# Swapping side chains in a nanobody against a Frankia DNA-binding protein

The target is an excisionase family DNA-binding protein from an unclassified Frankia.

Target sequence: MAIPRLADAGPPPVLHSPEGGARQLGISRAQMFKLLATGEVASVKIGRLRRIPHGSLVAYVERLQTEQGAA

Starting nanobody, numbered sequentially along the chain: EVQLVESGGGLVRAGGSLRLSCAASLRSPSLDIEFMGWFRQDPGKEREFVAAILWSDGITSYPDSVKGRFTISKDNARNAVYLQMNNLKPEDTAVYYCAVDALYGVGGQQYDYWGQGTQVTVSS

Folding the sequences together gives this model.
Amino acid sequence: MAIPRLADAGPPPVLHSPEGGARQLGISRAQMFKLLATGEVASVKIGRLRRIPHGSLVAYVERLQTEQGAA
Amino acid sequence: EVQLVESGGGLVRAGGSLRLSCAASLRSPSLDIEFMGWFRQDPGKEREFVAAILWSDGITSYPDSVKGRFTISKDNARNAVYLQMNNLKPEDTAVYYCAVDALYGVGGQQYDYWGQGTQVTVSS
Repeated sequence: MAIPRLADAGPPPVLHSPEGGARQLGISRAQMFKLLATGEVASVKIGRLRRIPHGSLVAYVERLQTEQGAA
Repeated sequence: EVQLVESGGGLVRAGGSLRLSCAASLRSPSLDIEFMGWFRQDPGKEREFVAAILWSDGITSYPDSVKGRFTISKDNARNAVYLQMNNLKPEDTAVYYCAVDALYGVGGQQYDYWGQGTQVTVSS
């Protein structure tokens, strides 16, 4: 029997791949790249790798909540 | 290092069209383009995103202000992008900059390399 999700490991990664960040937001890979291209989600580069700090995902969600709440 | 050469700017009447070109010259074999884009800026204002294209898949992005009027395209063999601008309006007047977001950069910011800019002026 597979180990239940509730018993799984520790905190989320400090940095996400673009694909991993898209999964965290519940959006497609294509939509994530649009957010990266516009700068709405900030990223960093490590050699050939583009990585998304976990905080960038949180900040994006917070901005969406603020915009919807301010309406 | 990357050198960018823009061309195609000029003076046009409202309703007209222009096509901008930008070619990237890659000096390091370890640098790969991830996306290229166009930005524009009027004197005294902040730089505005205009268009971007993902180099691998051709996925494009535009703000609402230009969507349906501007089209970005690419030529992978030439490391070039083009911006077709149709139904131009006086508010499209700006200096247009080509920008490259390359992998293997020093790290940090999006869009590591920028062109010198080309003036687009739309008269009423």

Every structure here is a prediction, and every outcome is computed from those structures rather than measured.

## S61W

The first candidate puts tryptophan in place of the nanobody's S61, a CDR2 residue resting against target K34. It ranks about level with the starting design, which remains the incumbent. The indole reaches target F33, K34 and A37, and binder Q110 gains a hydrogen bond to the backbone of target S43, but binder I59 leaves target A30. The gains and the loss may cancel.

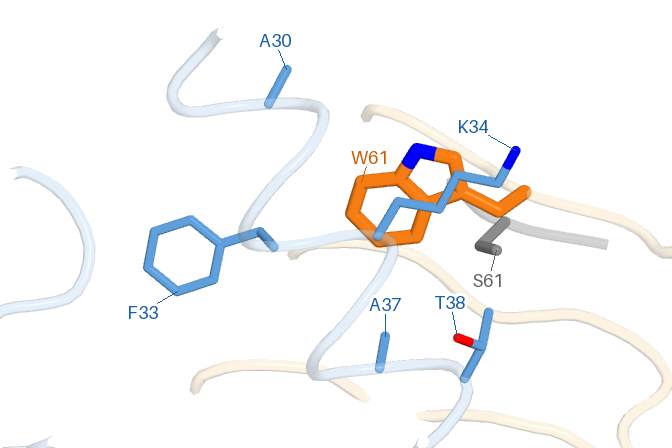
S61W near target F33, K34 and A37, with the old side chain gray, the new one orange and target residues blue. Here and below, any dashes link polar atoms that lie close in one sampled model; only those that persist from model to model count as bonds in the text.

## L54I+D101Y

In CDR2, L54 lies against target F33, while D101 in CDR3 forms salt bridges with target K45 and R50. Swapping both ranks far worse, and the nanobody cannot be placed reliably on the target. Losing the acid between those positive side chains is a likely cause, though this pair alone cannot establish it.

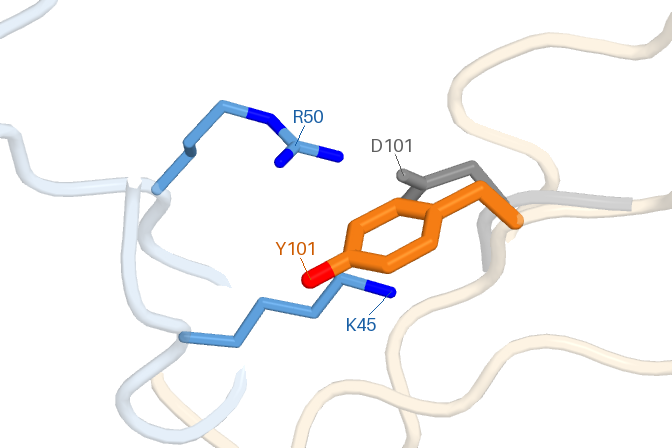
D101Y overlaid on the incumbent's pose, beside target K45 and R50.

## Y104Q

Y104 in CDR3 leans on target R48 and hydrogen-bonds to it. With glutamine here, the ranking hardly moves, and the incumbent stays. Q104 makes no lasting contact, suggesting that the tyrosine's interactions contribute little.

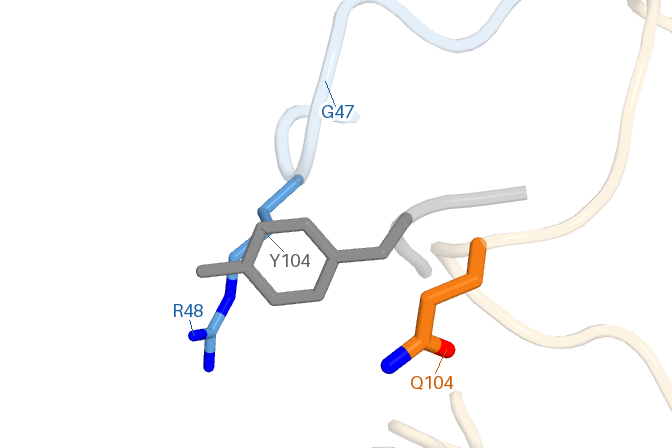
Y104Q beside target G47 and R48.

## Q110W+D112E

Within CDR3, Q110 hydrogen-bonds to the backbone of target L36, and D112 pairs with target K45. Predicted binding is essentially unchanged, so neither swap is kept. W110 bonds to the backbone of target L36 and A37 and covers A37, T38 and G39, while E112 preserves the salt bridge. Broader contact does not necessarily improve a design.

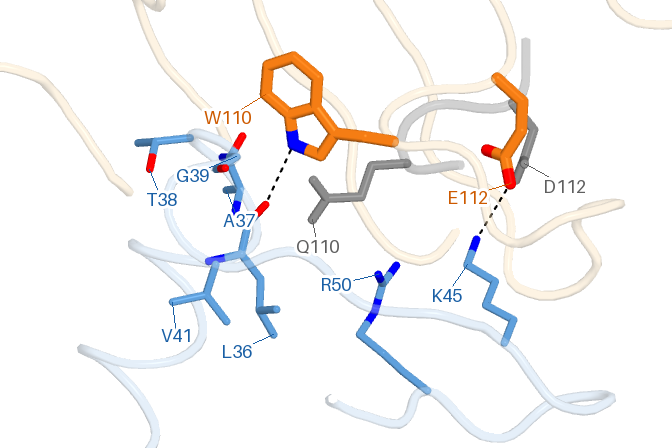
Q110W+D112E near target L36, A37, T38, G39 and K45.

## G107Q+D112L

G107 in CDR3 only grazes target K45, the salt-bridge partner of binder D112. This candidate is predicted to bind far more weakly, with no dependable placement. Unlike glutamate, leucine cannot pair with lysine, which may explain the drop, but replacing a flexible glycine could also strain the loop.

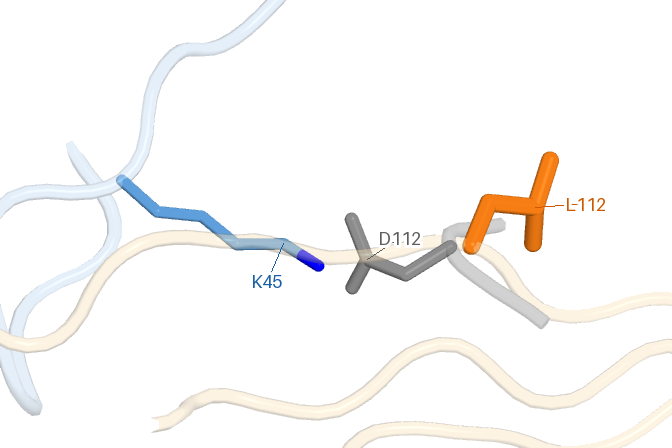
D112L overlaid on the incumbent's pose, beside target K45.

## L54I

The swap of binder L54, which touches target F33, now appears alone. It ranks about the same and is not adopted. I54 contacts target F33 and K34, and binder A52 meets target A37, but binder D57 and S61 lose target R29 and K34, respectively. Since isoleucine is tolerated, D101Y probably drove the earlier pair's decline.

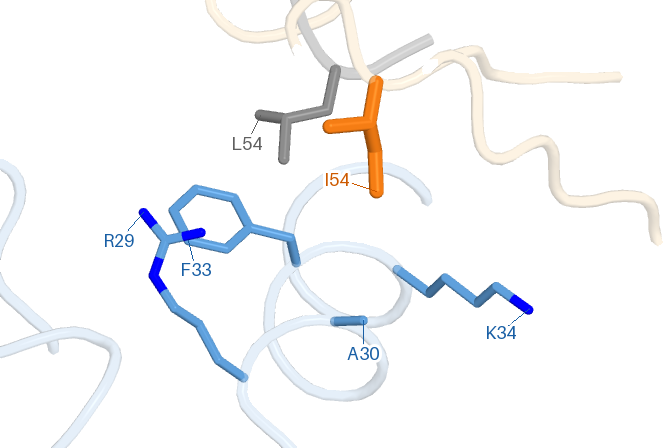
L54I among target R29, A30, F33 and K34.

## F35D

The ring of F35 in CDR1 nestles against target L36, A37 and R50. Aspartate in its place ranks far worse, leaving the complex's arrangement uncertain. Despite the nearby arginine, this site appears to need nonpolar bulk, and burying a charge is generally costly.

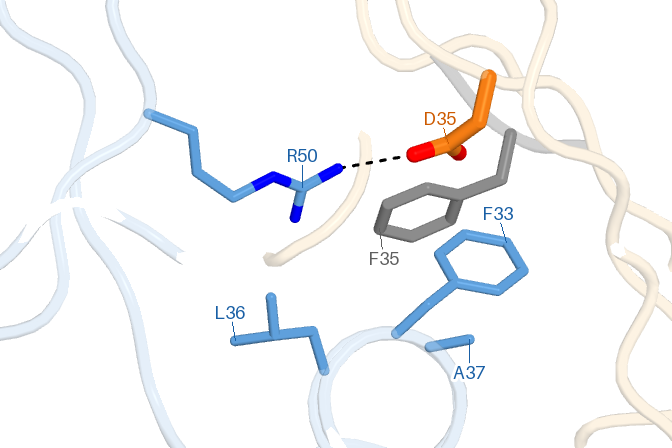
F35D near target F33, L36, A37 and R50.

## D32I+F35G

These CDR1 swaps replace D32, which pairs with target R48, and F35, which contacts target L36, A37 and R50. Predicted binding is far weaker, and no trustworthy pose emerges. Loss of the ring is the common thread with F35D, although D32I may contribute.

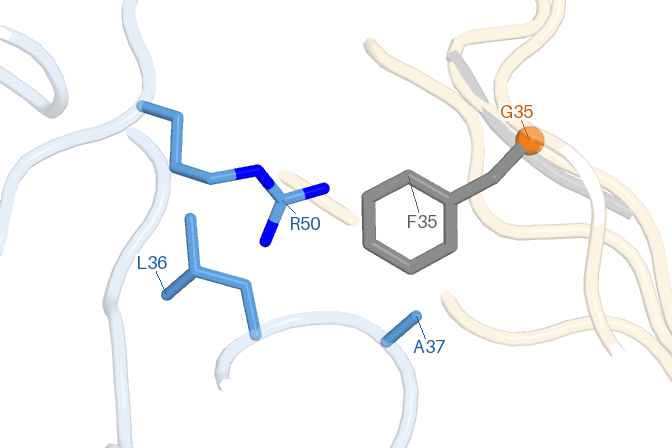
F35G overlaid on the incumbent's pose, near target L36, A37 and R50.

## D32V+E34D

In CDR1, D32 forms a salt bridge with target R48, while E34 both pairs with and rests against target R50. The candidate ranks better and becomes the incumbent. V32 now lies against target R48, and the shorter D34 retains the bridge to target R50. Valine may suit arginine's hydrocarbon stem, or aspartate may hold its charge in place with less flexibility. Neither swap can be credited separately.

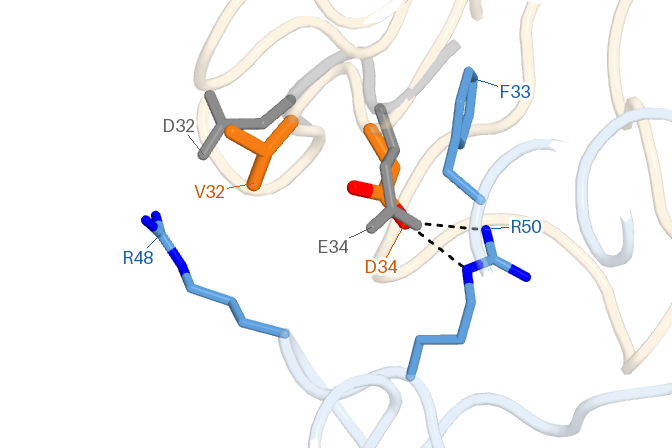
D32V+E34D near target F33, R48 and R50.

## L54W+Y111W

Binder L54 touches target F33, and Y111 in CDR3 sits against target A37 and hydrogen-bonds to its backbone. With tryptophan at both positions, the nanobody is predicted to bind more tightly, and both swaps carry forward.

W54 spans target P18, R29 and F33, while W111 reproduces the tyrosine's contacts. Binder A52 and S61 also settle against target F33, and binder F35 against target L36. Fuller packing around the target's phenylalanine is a plausible explanation, though either swap could be responsible.

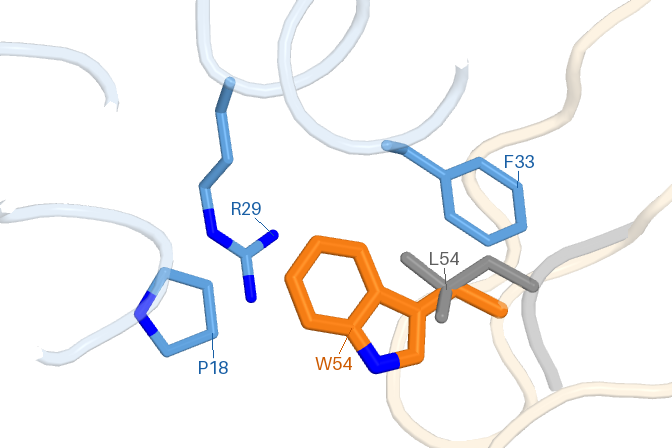
L54W beside target P18, R29 and F33.

## Y104N

In the current incumbent, Y104 shares a backbone-to-backbone hydrogen bond with target G47. Asparagine ranks better and joins the incumbent. N104 keeps that bond and tucks against target G47 and R48, although binder K67 now approaches the similarly charged target K34. A compact side chain may fit this target loop more closely. Glutamine brought no benefit earlier, but it is longer and was tried in a different background.

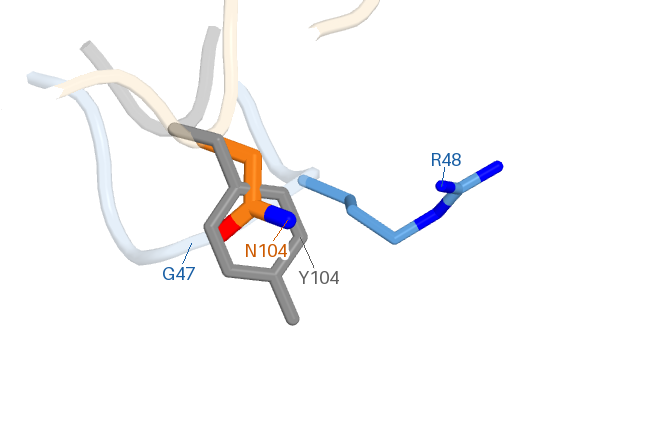
Y104N beside target G47 and R48.

## W54F+T60W

In CDR2, W54 contacts target P18 and F33, while T60 only brushes F33. Together the swaps rank far worse. F54 holds target F33 but loses P18, and W60 finds no stable partner, although binder Q110 gains a hydrogen bond to the backbone of target L36. The smaller ring may cover too little surface, or the bulk at position 60 may disturb CDR2.

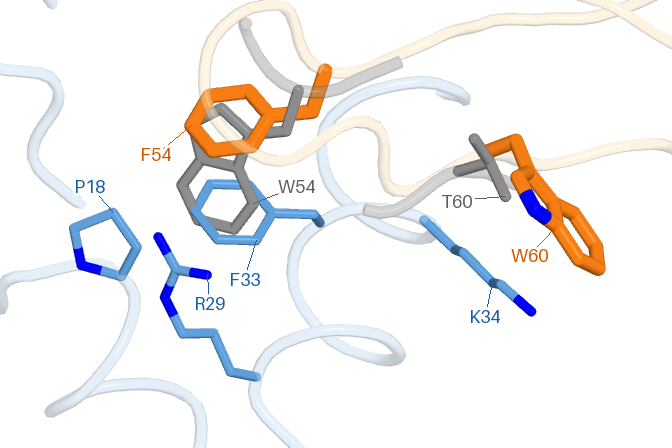
W54F+T60W near target P18, R29, F33 and K34.

## I59V

This swap trims a carbon from I59, a CDR2 residue lying against target A30 and F33. The candidate is predicted to bind far more weakly. Valine keeps the same partners, while binder L103 loses touch with target R50. These modest changes do not readily explain so large a drop.

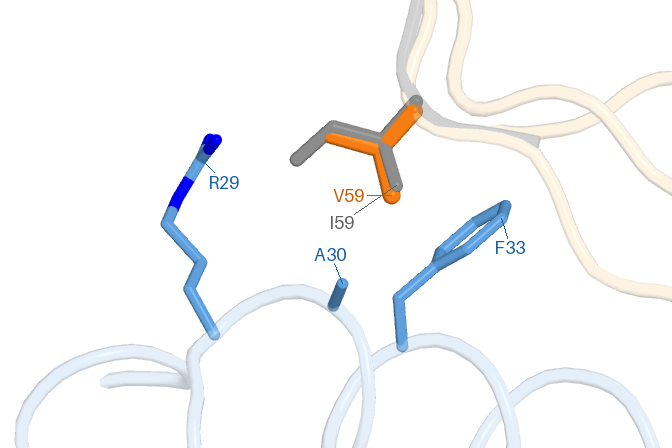
I59V beside target R29, A30 and F33.

## L103Y

L103 in CDR3 fits among target K45, R48 and R50. Tyrosine ranks far worse, and its contacts cannot be read because the pose is unreliable. The longer, rigid ring may be too much for a space that leucine fills comfortably.

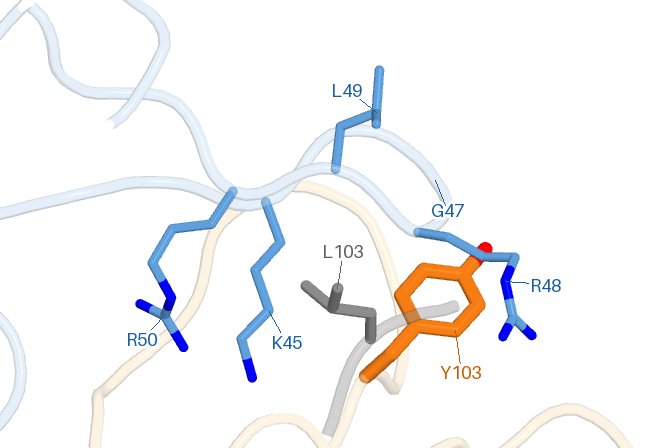
L103Y among target K45, R48 and R50.

## D57E

D57 in CDR2 makes a salt bridge with target R29. Lengthening it to glutamate yields tighter predicted binding and a new incumbent. E57 keeps the bridge, though it comes near the negative target E19. Binder I59 loses target F33, and binder K67 is no longer close to target K34. Extra reach may allow a more comfortable bridge and ease repulsion between the lysines, but the evidence is mixed.

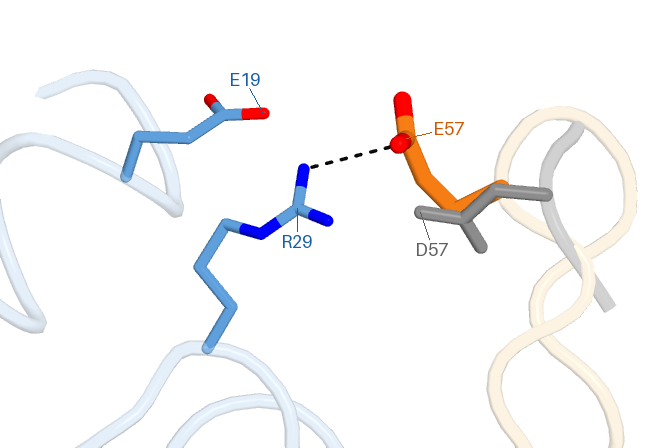
D57E near target E19 and R29.

## G105S+G107N

Neither of these CDR3 glycines has a persistent target contact. Replacing them leaves the ranking about where it was, so the incumbent stands. S105 and N107 also fail to engage the target, which probably explains why they matter little.

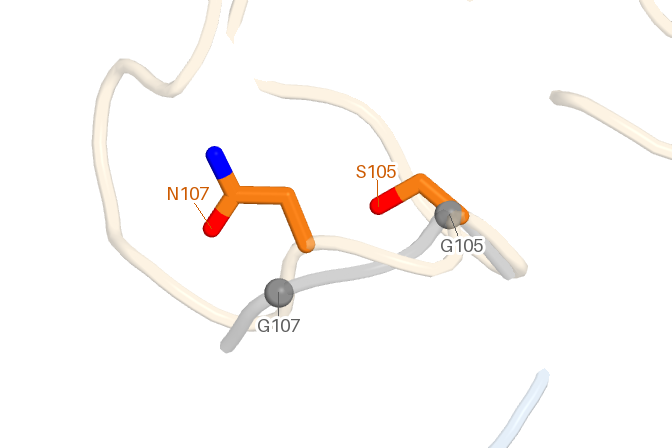
G105S+G107N, with no target residue near enough to draw.

## D101K+Q110I

Binder D101 pairs with target K45 and R50, while Q110 now hydrogen-bonds to target S43 and R50. The candidate ranks far worse and has no convincing pose. Lysine probably turns attraction into repulsion, and isoleucine cannot make glutamine's side-chain hydrogen bonds, so both swaps may share the cost.

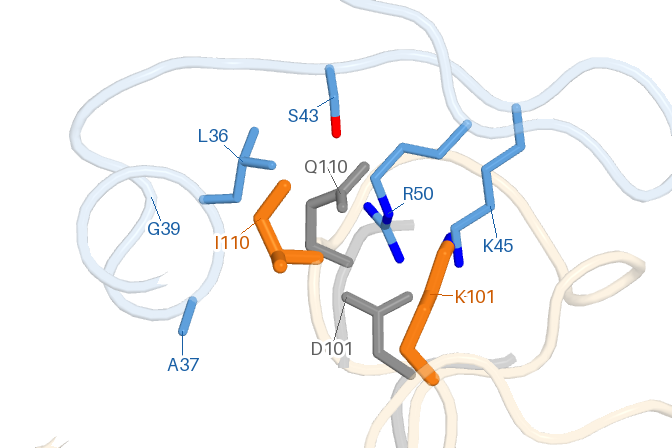
D101K+Q110I overlaid on the incumbent's pose, near target S43, K45 and R50.

## The final design

The best design carries D32V+E34D+L54W+D57E+Y104N+Y111W. It ranks far better than the start, and its interface is predicted with confidence.

Final sequence: EVQLVESGGGLVRAGGSLRLSCAASLRSPSLVIDFMGWFRQDPGKEREFVAAIWWSEGITSYPDSVKGRFTISKDNARNAVYLQMNNLKPEDTAVYYCAVDALNGVGGQQWDYWGQGTQVTVSS

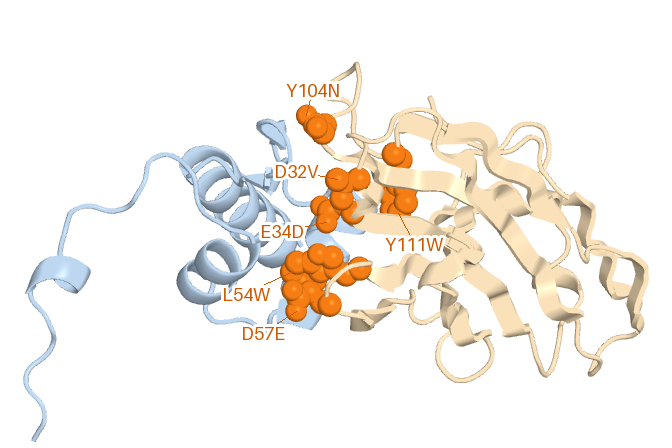
The final complex, with the target pale blue, the binder pale orange and side chains that differ from the start as orange spheres.

## What this target wants from a binder

The predictions favor acids facing the target's positive residues: binder D34, D101 and D112 at the strand residues K45 and R50, and glutamate at binder position 57 for target R29. Beside target R48, they favor the compact packing of binder V32, L103 and N104, with no salt bridge needed from position 32.

On the target's helical surface, they favor nonpolar coverage. Binder F35 and W54 flank target F33, binder I59 meets target A30, and binder F49 and W111 cover target A37. Binder Q110 adds hydrogen bonds to target S43 and R50. Some of these preferences rest only on paired swaps or modelled contacts.

The predictions argue against removing the binder's F35 ring, shortening I59 or enlarging L103 to tyrosine. Paired swaps also warn against losing the acids at 101 and 112, and against W54F+T60W. Extra bulk at binder position 61 and small polar side chains at 105 and 107 appear to offer little.